User: The target is a PaaI family thioesterase from a Rhodospirillaceae bacterium.

Target sequence: MTQMSSDQAIARLAKRPPVGASKLLGSEPVEIDTERGFARIAYAAKPEFCNYLGLVHGGFLSAMMDEAMAIAAAAQRNFEYVVPTLAMKTTYLAPAKPGRLLAEGLVVRAGRRVAFLEAKLFNEDGILAATASATAHIRKAPWL

Starting antibody Fv, numbered sequentially along each chain: VH: EVQLQESGPSLVKPSQTLSLTCSVTGDSIDQILLSWIRKFPGNKLEYMGYIHVDGSAYYHPSLKSRISITRDTSKNQYYLQLNSVTTEDTATYYCARYTLPYWGQGTSVTVSS VL: DIVLTQSPATLSVTPGDSVSLSCRASQSVGTLLHWYQQKSHESPRLLIKYASTLLSGIPSRFSGSGSGTDFTLSINSVETEDFGMYFCQQFRRTYFTFGGGTKLEIK

Predicted complex (target, then binder):
Amino acid sequence: MTQMSSDQAIARLAKRPPVGASKLLGSEPVEIDTERGFARIAYAAKPEFCNYLGLVHGGFLSAMMDEAMAIAAAAQRNFEYVVPTLAMKTTYLAPAKPGRLLAEGLVVRAGRRVAFLEAKLFNEDGILAATASATAHIRKAPWL
Amino acid sequence: EVQLQESGPSLVKPSQTLSLTCSVTGDSIDQILLSWIRKFPGNKLEYMGYIHVDGSAYYHPSLKSRISITRDTSKNQYYLQLNSVTTEDTATYYCARYTLPYWGQGTSVTVSS
Amino acid sequence: DIVLTQSPATLSVTPGDSVSLSCRASQSVGTLLHWYQQKSHESPRLLIKYASTLLSGIPSRFSGSGSGTDFTLSINSVETEDFGMYFCQQFRRTYFTFGGGTKLEIK
Repeated sequence: MTQMSSDQAIARLAKRPPVGASKLLGSEPVEIDTERGFARIAYAAKPEFCNYLGLVHGGFLSAMMDEAMAIAAAAQRNFEYVVPTLAMKTTYLAPAKPGRLLAEGLVVRAGRRVAFLEAKLFNEDGILAATASATAHIRKAPWL
Repeated sequence: EVQLQESGPSLVKPSQTLSLTCSVTGDSIDQILLSWIRKFPGNKLEYMGYIHVDGSAYYHPSLKSRISITRDTSKNQYYLQLNSVTTEDTATYYCARYTLPYWGQGTSVTVSS
Repeated sequence: DIVLTQSPATLSVTPGDSVSLSCRASQSVGTLLHWYQQKSHESPRLLIKYASTLLSGIPSRFSGSGSGTDFTLSINSVETEDFGMYFCQQFRRTYFTFGGGTKLEIK
């Protein structure tokens, strides 16, 4: 099975209208590297995502990073597999305000059934605001 | 507030290495995505590359054989080296943020005999 | 590389006129496009981020619109301080590219 190119992966994502959480989060792919297992995704953090201090809730930052990691792993496998998260640990390093945030997902290691993933999230100023690590299941996509 | 200031020589001879410094204040460079951009005579802009928070650098393919971007986190500075320069490398060089580039003041470099 | 084509190359106007500057991308960049102003002897200044979001401190006479491949920067009632160069920049791919610029000059 030939691995799709990074340009093919971005084009595949661009054809699919965002639905559900991706639409809510304002997901826009910036870069996909299918050989490395890397994804960089821009997100639109809304005021509705904020706590009473006007800072984006960590749960929303985690959702952005979770999606970026899943996209990195799925793109590496031609989107023929889904990568449901089993466990995720997030570390919050700096505040994030509403605006455009940038999440990076990276496949650290992937076997037949489990993937080990990492993520970074940058606030609109380009400052590292959060990191994450995750384990995820690798399962054939139900539409195939 | 992150501030960026370029420094380095204004004149470099052909075939030599251009070396520039960007001094960063307002936050730690191991926490920020940072880049180099240049503006040629005639107002053409070129994105040269960036350095990631982990110290890895990424370069425009047209420059990859001659460019190096490095940093010194203890001085909160990052650097541009461009090898084997020609007169075509005459430009104003800017350091900038990667994701929402706020630009430094710029430093003018002429490559001439 | 994604090519950004700006038009017109030069736009000569009288203060008080309203103008629109065009940026067309060779392939879709979604909303990942920025607009910059550069006056003589100054660094570029970010005006509009992500196609339509006005940066804090930029006058409200500036606005941006568009998505995908076609983008517009509008200036309602140009003031003398607005003359200079305007550049678009795409942020979709790792190797960002800039448009060739539009010069806004006094008639």

Reply: All structures and binding outcomes here come from computation, not measurement.

User: What does heavy Gln31→Arg + light Leu32→Ala do? Gln31 has a backbone hydrogen bond with target Leu128, and Leu32 rests against target Glu28 and Val30.

Reply: Predicted affinity increases, making this the baseline. Arg31 keeps the backbone bond, while Ala32 has no steady contact. Light Thr31 releases target Glu28, but heavy Tyr58 bonds to target Arg36 and light Phe91 to target Arg100. The smaller alanine may let the loops resettle, though neither mutation is isolated.

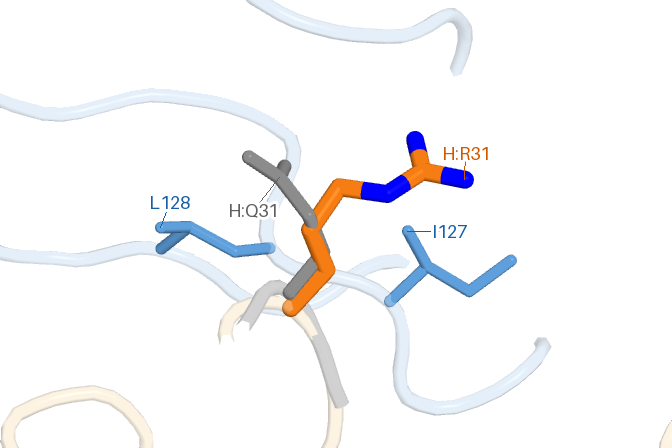
Heavy Gln31→Arg beside target Ile127 and Leu128, with the old side chain gray, the new one orange and target residues blue. Each close-up shows one of several predicted models, with close polar atoms joined by dashes; the text counts only contacts that most of the models share.

User: And heavy Thr99→Pro + light Gly30→Ser? Thr99 lies against target Gly126, while Gly30 has no steady partner.

Reply: Predicted affinity is essentially unchanged, so the baseline stays. Pro99 meets target Leu102 and Ser30 hydrogen-bonds to target Glu28, but light Arg92 leaves Glu28. Gains and losses may cancel.

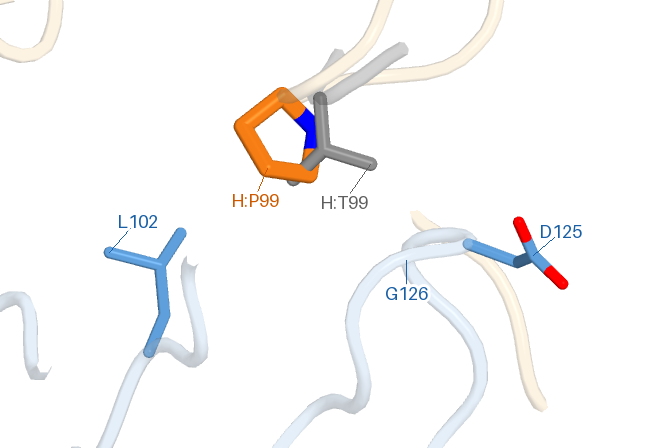
Heavy Thr99→Pro with target Leu102, Asp125 and Gly126.

User: What about light Phe91→Ile + light Thr94→Gly? Phe91 leans on target Arg100 and bonds to it through its backbone. Thr94 hydrogen-bonds to target Glu31 and Arg40.

Reply: Predicted affinity decreases sharply. Ile91 only grazes Arg100, and Gly94 hardly reaches Glu31. A flat aromatic ring probably suits arginine better than a branched side chain does, and glycine lacks threonine's hydroxyl.

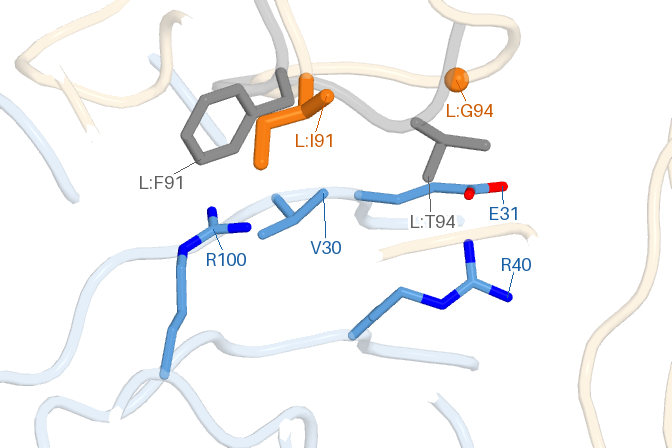
Light Thr94→Gly and Phe91→Ile with target Val30, Glu31, Arg40 and Arg100.

User: Consider heavy Ile32→Val + heavy Leu100→Gln + light Tyr50→Phe. Ile32 contacts target Ile127, Leu100 brushes target Glu124 and Asp125, and Tyr50 sits against target Arg100.

Reply: There is a large decrease in predicted affinity. No reliable binding pose emerges, so contacts cannot identify the cause.

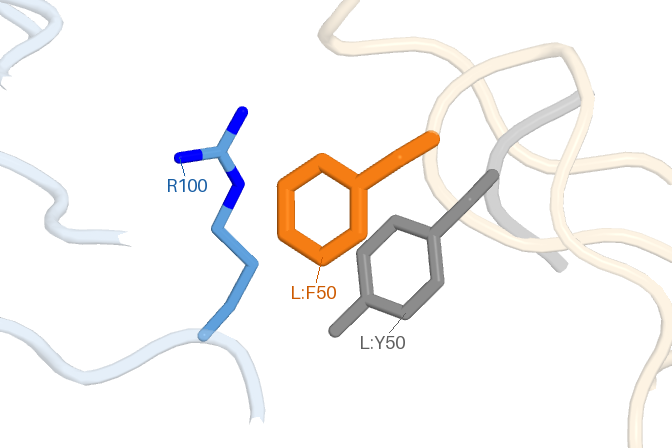
Light Tyr50→Phe beside target Arg100.

User: How does heavy Thr99→Pro + light Thr94→Gly fare? Thr99 touches target Gly126, and Thr94 bonds to target Glu31 and Arg40.

Reply: Predicted affinity decreases. Pro99 again meets target Leu102, and Gly94 holds Glu31 through its backbone, but light Phe91 loses target Arg100. Since Pro99 was tolerated earlier, Gly94 may be costly in this particular setting.

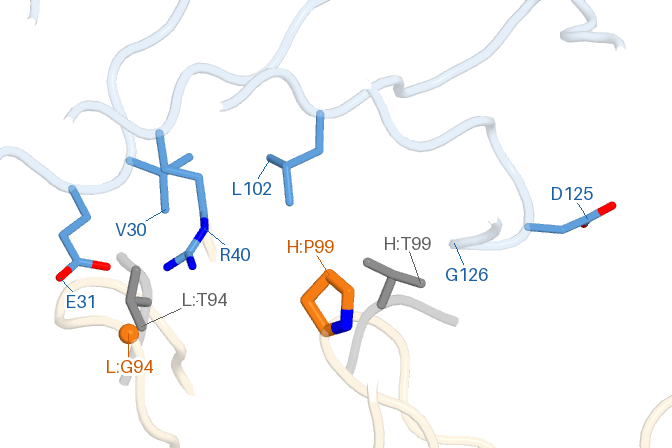
Heavy Thr99→Pro and light Thr94→Gly with target Val30, Glu31, Arg40, Leu102, Asp125 and Gly126.

User: Take heavy Leu33→Phe + heavy Tyr98→Glu + heavy Thr99→Arg. Leu33 nestles against target Phe122, Tyr98 skims target Arg40 and Leu102, and Thr99 meets target Gly126.

Reply: Predicted affinity decreases steeply, and the antibody cannot be placed with confidence. Added bulk and charge near hydrophobic Leu102 and Phe122 might be responsible, but that is conjecture.

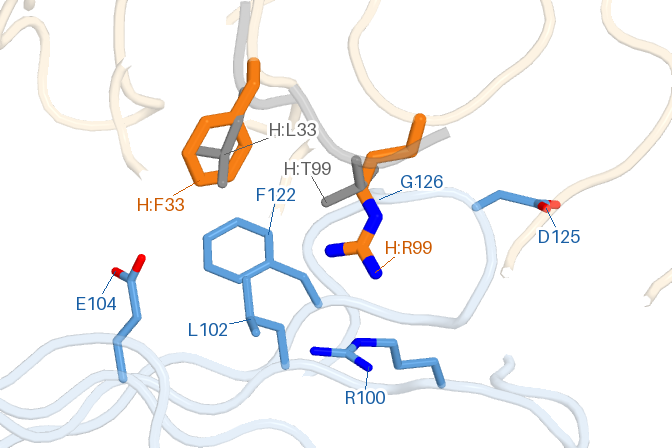
Heavy Thr99→Arg and Leu33→Phe with target Arg100, Leu102, Glu104, Phe122, Asp125 and Gly126.

User: What of heavy Leu33→Trp + heavy Tyr58→Lys + light Phe91→Gly? These residues contact target Phe122, Arg36 and Arg100, respectively.

Reply: The decrease in predicted affinity is large. Trp33 moves onto target Arg40 and Leu102, Lys58 forms a salt bridge with target Glu31, and Gly91 holds nothing steadily. Heavy His52 and Val53 also leave target Lys120. The new contacts apparently cannot replace the lost packing.

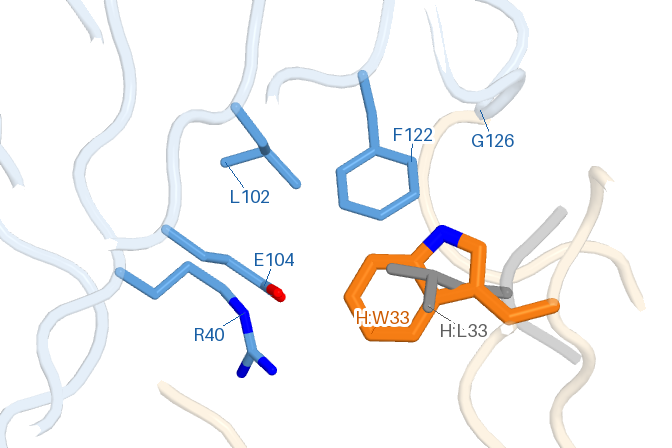
Heavy Leu33→Trp with target Arg40, Leu102, Glu104, Phe122 and Gly126.

User: And heavy Thr99→Tyr + light Phe91→Val, where Thr99 touches target Gly126 and Phe91 holds target Arg100?

Reply: Predicted affinity decreases greatly. Tyr99 hydrogen-bonds to target Arg40 and Glu104 and lies against Leu102 and Phe122, while Val91 merely brushes target Val30. More contacts at one site need not help. Each design replacing Phe91 has fallen far, suggesting its ring matters, though it is never changed alone.

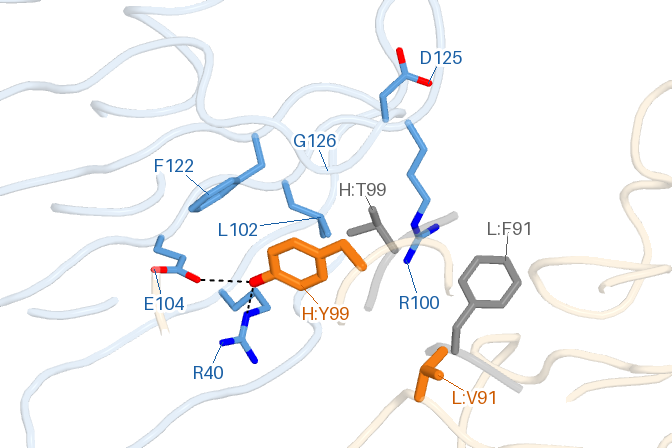
Heavy Thr99→Tyr and light Phe91→Val with target Arg40, Arg100, Leu102, Glu104, Phe122, Asp125 and Gly126.

User: What happens with heavy Asp27→Glu + heavy Tyr58→Phe + light Tyr50→Ser? Asp27 hardly reaches target Ile127, Tyr58 hydrogen-bonds to target Arg36, and Tyr50 rests on target Arg100.

Reply: Predicted affinity increases, and this becomes the baseline. Glu27 settles against Ile127, Phe58 only grazes Arg36, and Ser50 has no steady partner. Light Lys49 regains packing with target Glu124. Glutamate's extra reach may help, though the mutations arrive together.

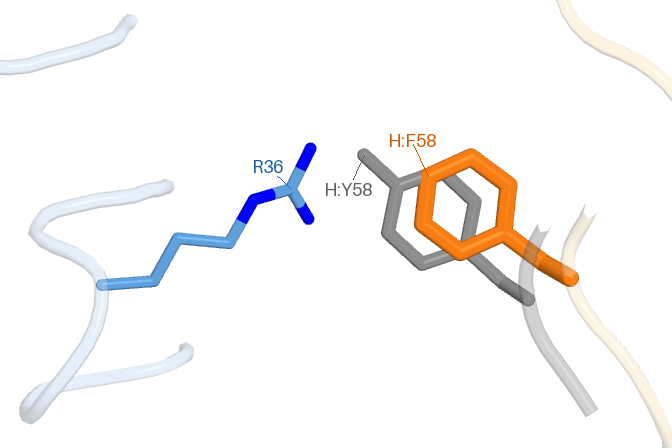
Heavy Tyr58→Phe beside target Arg36.

User: How about heavy Val53→Ile + heavy Thr99→Ser + heavy Leu100→Phe? Val53 touches target Lys120 and Phe122, and Leu100 target Glu124. Thr99 now meets target Leu102 and bonds to the backbone of Glu124 and Gly126.

Reply: Here predicted affinity decreases. Ile53 adds target Leu128 and Phe100 keeps Glu124, but Ser99 loses steady contact, and heavy His52 leaves Lys120 and Phe122. Serine may be too small to stay seated, or Ile53 may displace its neighbor.

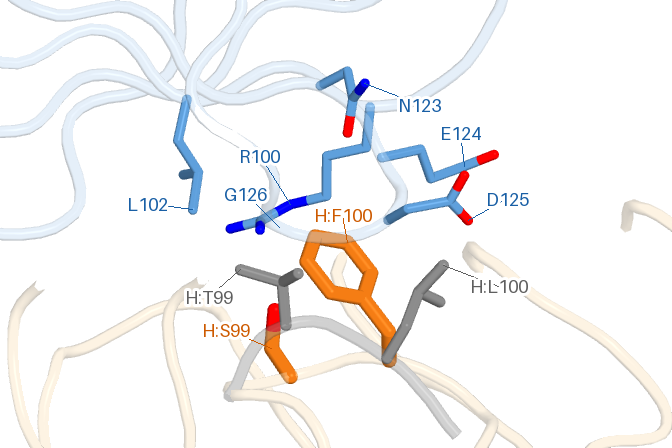
Heavy Thr99→Ser and Leu100→Phe with target Arg100, Leu102, Asn123, Glu124, Asp125 and Gly126.

User: Consider heavy Leu33→Arg + light Arg93→His. Leu33 contacts target Phe122 and the Gly126 backbone, and Arg93 contacts target Ile10 and the Pro29 backbone.

Reply: Predicted affinity decreases markedly, with no trustworthy pose. Every replacement for Leu33 has been larger, so limited room is a plausible explanation, but His93 could also contribute.

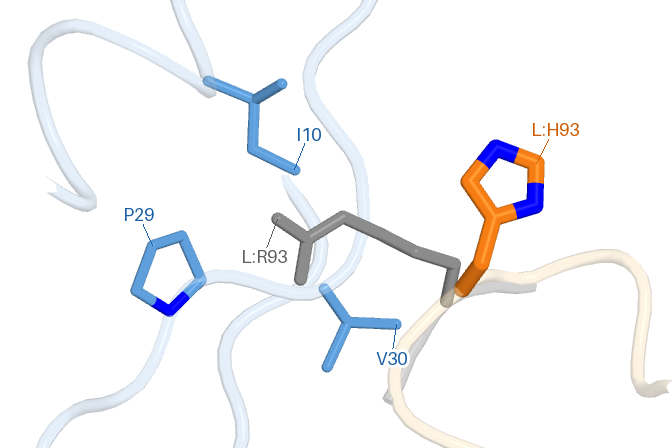
Light Arg93→His, laid onto the earlier design's pose, with target Ile10, Pro29 and Val30.

User: And heavy Phe58→Tyr + heavy Tyr98→Trp + light Lys49→His? Phe58 brushes target Arg36, Tyr98 skims target Arg40 and Leu102, and Lys49 forms a salt bridge with target Glu124.

Reply: A large decrease in predicted affinity follows, and the pose is uncertain. Earlier baselines carried Tyr58, so the likelier causes are tryptophan's bulk or the loss of lysine's charge.

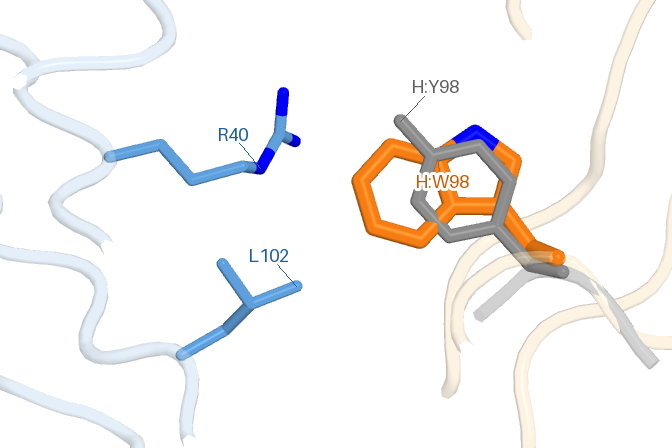
Heavy Tyr98→Trp with target Arg40 and Leu102.

User: What does heavy Phe58→Tyr + light Ser50→Tyr do? Phe58 grazes target Arg36, and Ser50 has no steady contact.

Reply: Predicted affinity holds about level, and the baseline stays. Tyr58 hydrogen-bonds to Arg36 and Tyr50 to target Arg100 and Glu124, while light Lys49 loses its packing on Glu124. Restoring both tyrosines changes little, which points to heavy Glu27 as the source of the earlier gain.

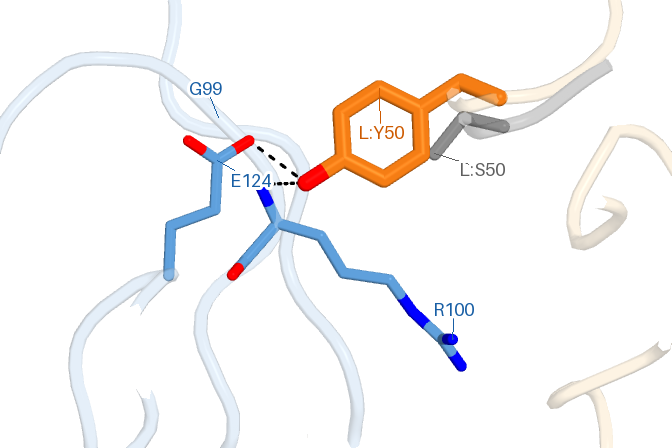
Light Ser50→Tyr with target Gly99, Arg100 and Glu124.

User: And heavy Phe58→Tyr + light Gly30→Ser + light Ser50→Tyr? Phe58 and Gly30 brush target Arg36 and Glu28, respectively, and Ser50 remains unpartnered.

Reply: Predicted affinity again shows little change, leaving the baseline in place. Tyr58 bonds to Arg36, Ser30 bonds to Glu28, and Tyr50 rests on target Arg100. These hydrogen bonds may simply replace bonds to water.

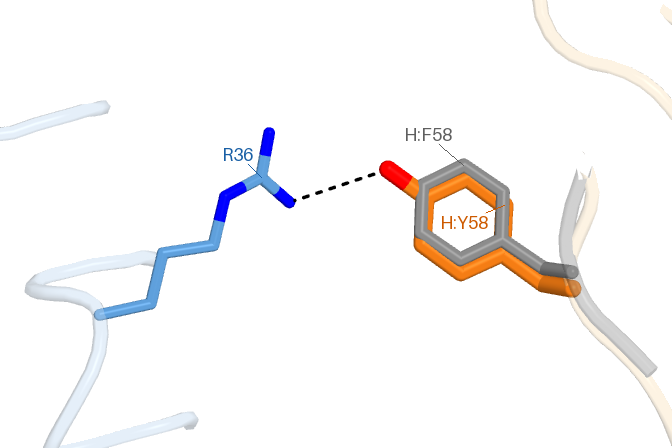
Heavy Phe58→Tyr beside target Arg36.

User: What about heavy Tyr50→Leu + heavy His52→Asp + light Thr94→Gly? Tyr50 hydrogen-bonds to target Arg40, and Thr94 to target Glu31 and Arg40. His52 bonds to target Glu104 and lies against Lys120 and Phe122.

Reply: Predicted affinity increases, giving a new baseline. Leu50 hardly touches Arg40, but Asp52 forms a salt bridge with it, despite the like charge of nearby Glu104. Gly94 bonds backbone to backbone with target Val30. Heavy Asp54 gains a salt bridge to Lys120, while heavy Arg97 loses one to target Asp125. Better charge pairing may explain the gain, though no mutation is isolated. Gly94's effect seems to depend on its surroundings.

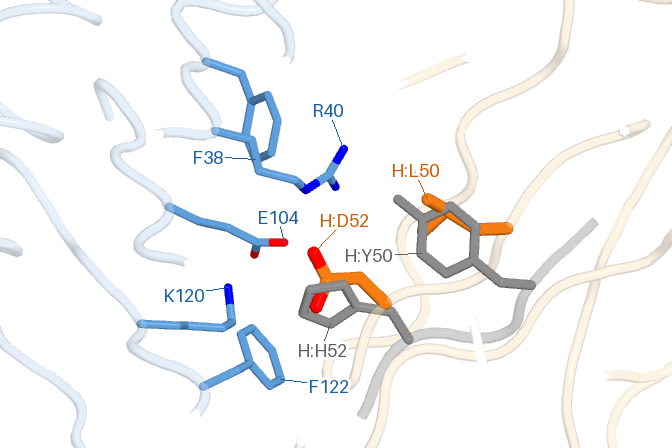
Heavy His52→Asp and Tyr50→Leu with target Phe38, Arg40, Glu104, Lys120 and Phe122.

User: Which design is best overall?

Reply: That one, with a confident model and a large increase in predicted affinity over the start. It carries heavy Asp27→Glu + Gln31→Arg + Tyr50→Leu + His52→Asp + Tyr58→Phe, and light Leu32→Ala + Tyr50→Ser + Thr94→Gly.

Its sequence: VH: EVQLQESGPSLVKPSQTLSLTCSVTGESIDRILLSWIRKFPGNKLEYMGLIDVDGSAFYHPSLKSRISITRDTSKNQYYLQLNSVTTEDTATYYCARYTLPYWGQGTSVTVSS VL: DIVLTQSPATLSVTPGDSVSLSCRASQSVGTALHWYQQKSHESPRLLIKSASTLLSGIPSRFSGSGSGTDFTLSINSVETEDFGMYFCQQFRRGYFTFGGGTKLEIK

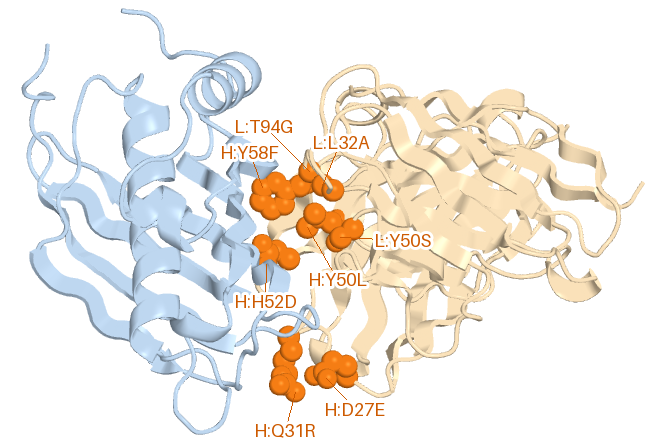
The whole final complex, with the target pale blue, the antibody pale orange and side chains differing from the start as orange spheres.

User: What does this target want from a binder?

Reply: The predictions favor modest aliphatic side chains on its hydrophobic patch: heavy Leu33 and Val53 on target Phe122, and heavy Ile32 on target Ile127, which the longer acid at heavy 27 also reaches. They favor acids at heavy 52 and 54, facing target Arg40 and Lys120, and aromatic rings at light 91 and heavy 58, against target Arg100 and Arg36. Light Arg92 and Arg93 cover target Glu28 and Ile10, while backbone bonds from heavy 31 and light 94 hold target Leu128 and Val30.

Although mutations were always combined, the predictions argue against enlarging heavy Leu33, replacing heavy Tyr98 or light Phe91, or putting a bulky residue at heavy 99. Extra hydrogen bonds from light 30, light 50 or heavy 58 bring no clear predicted benefit.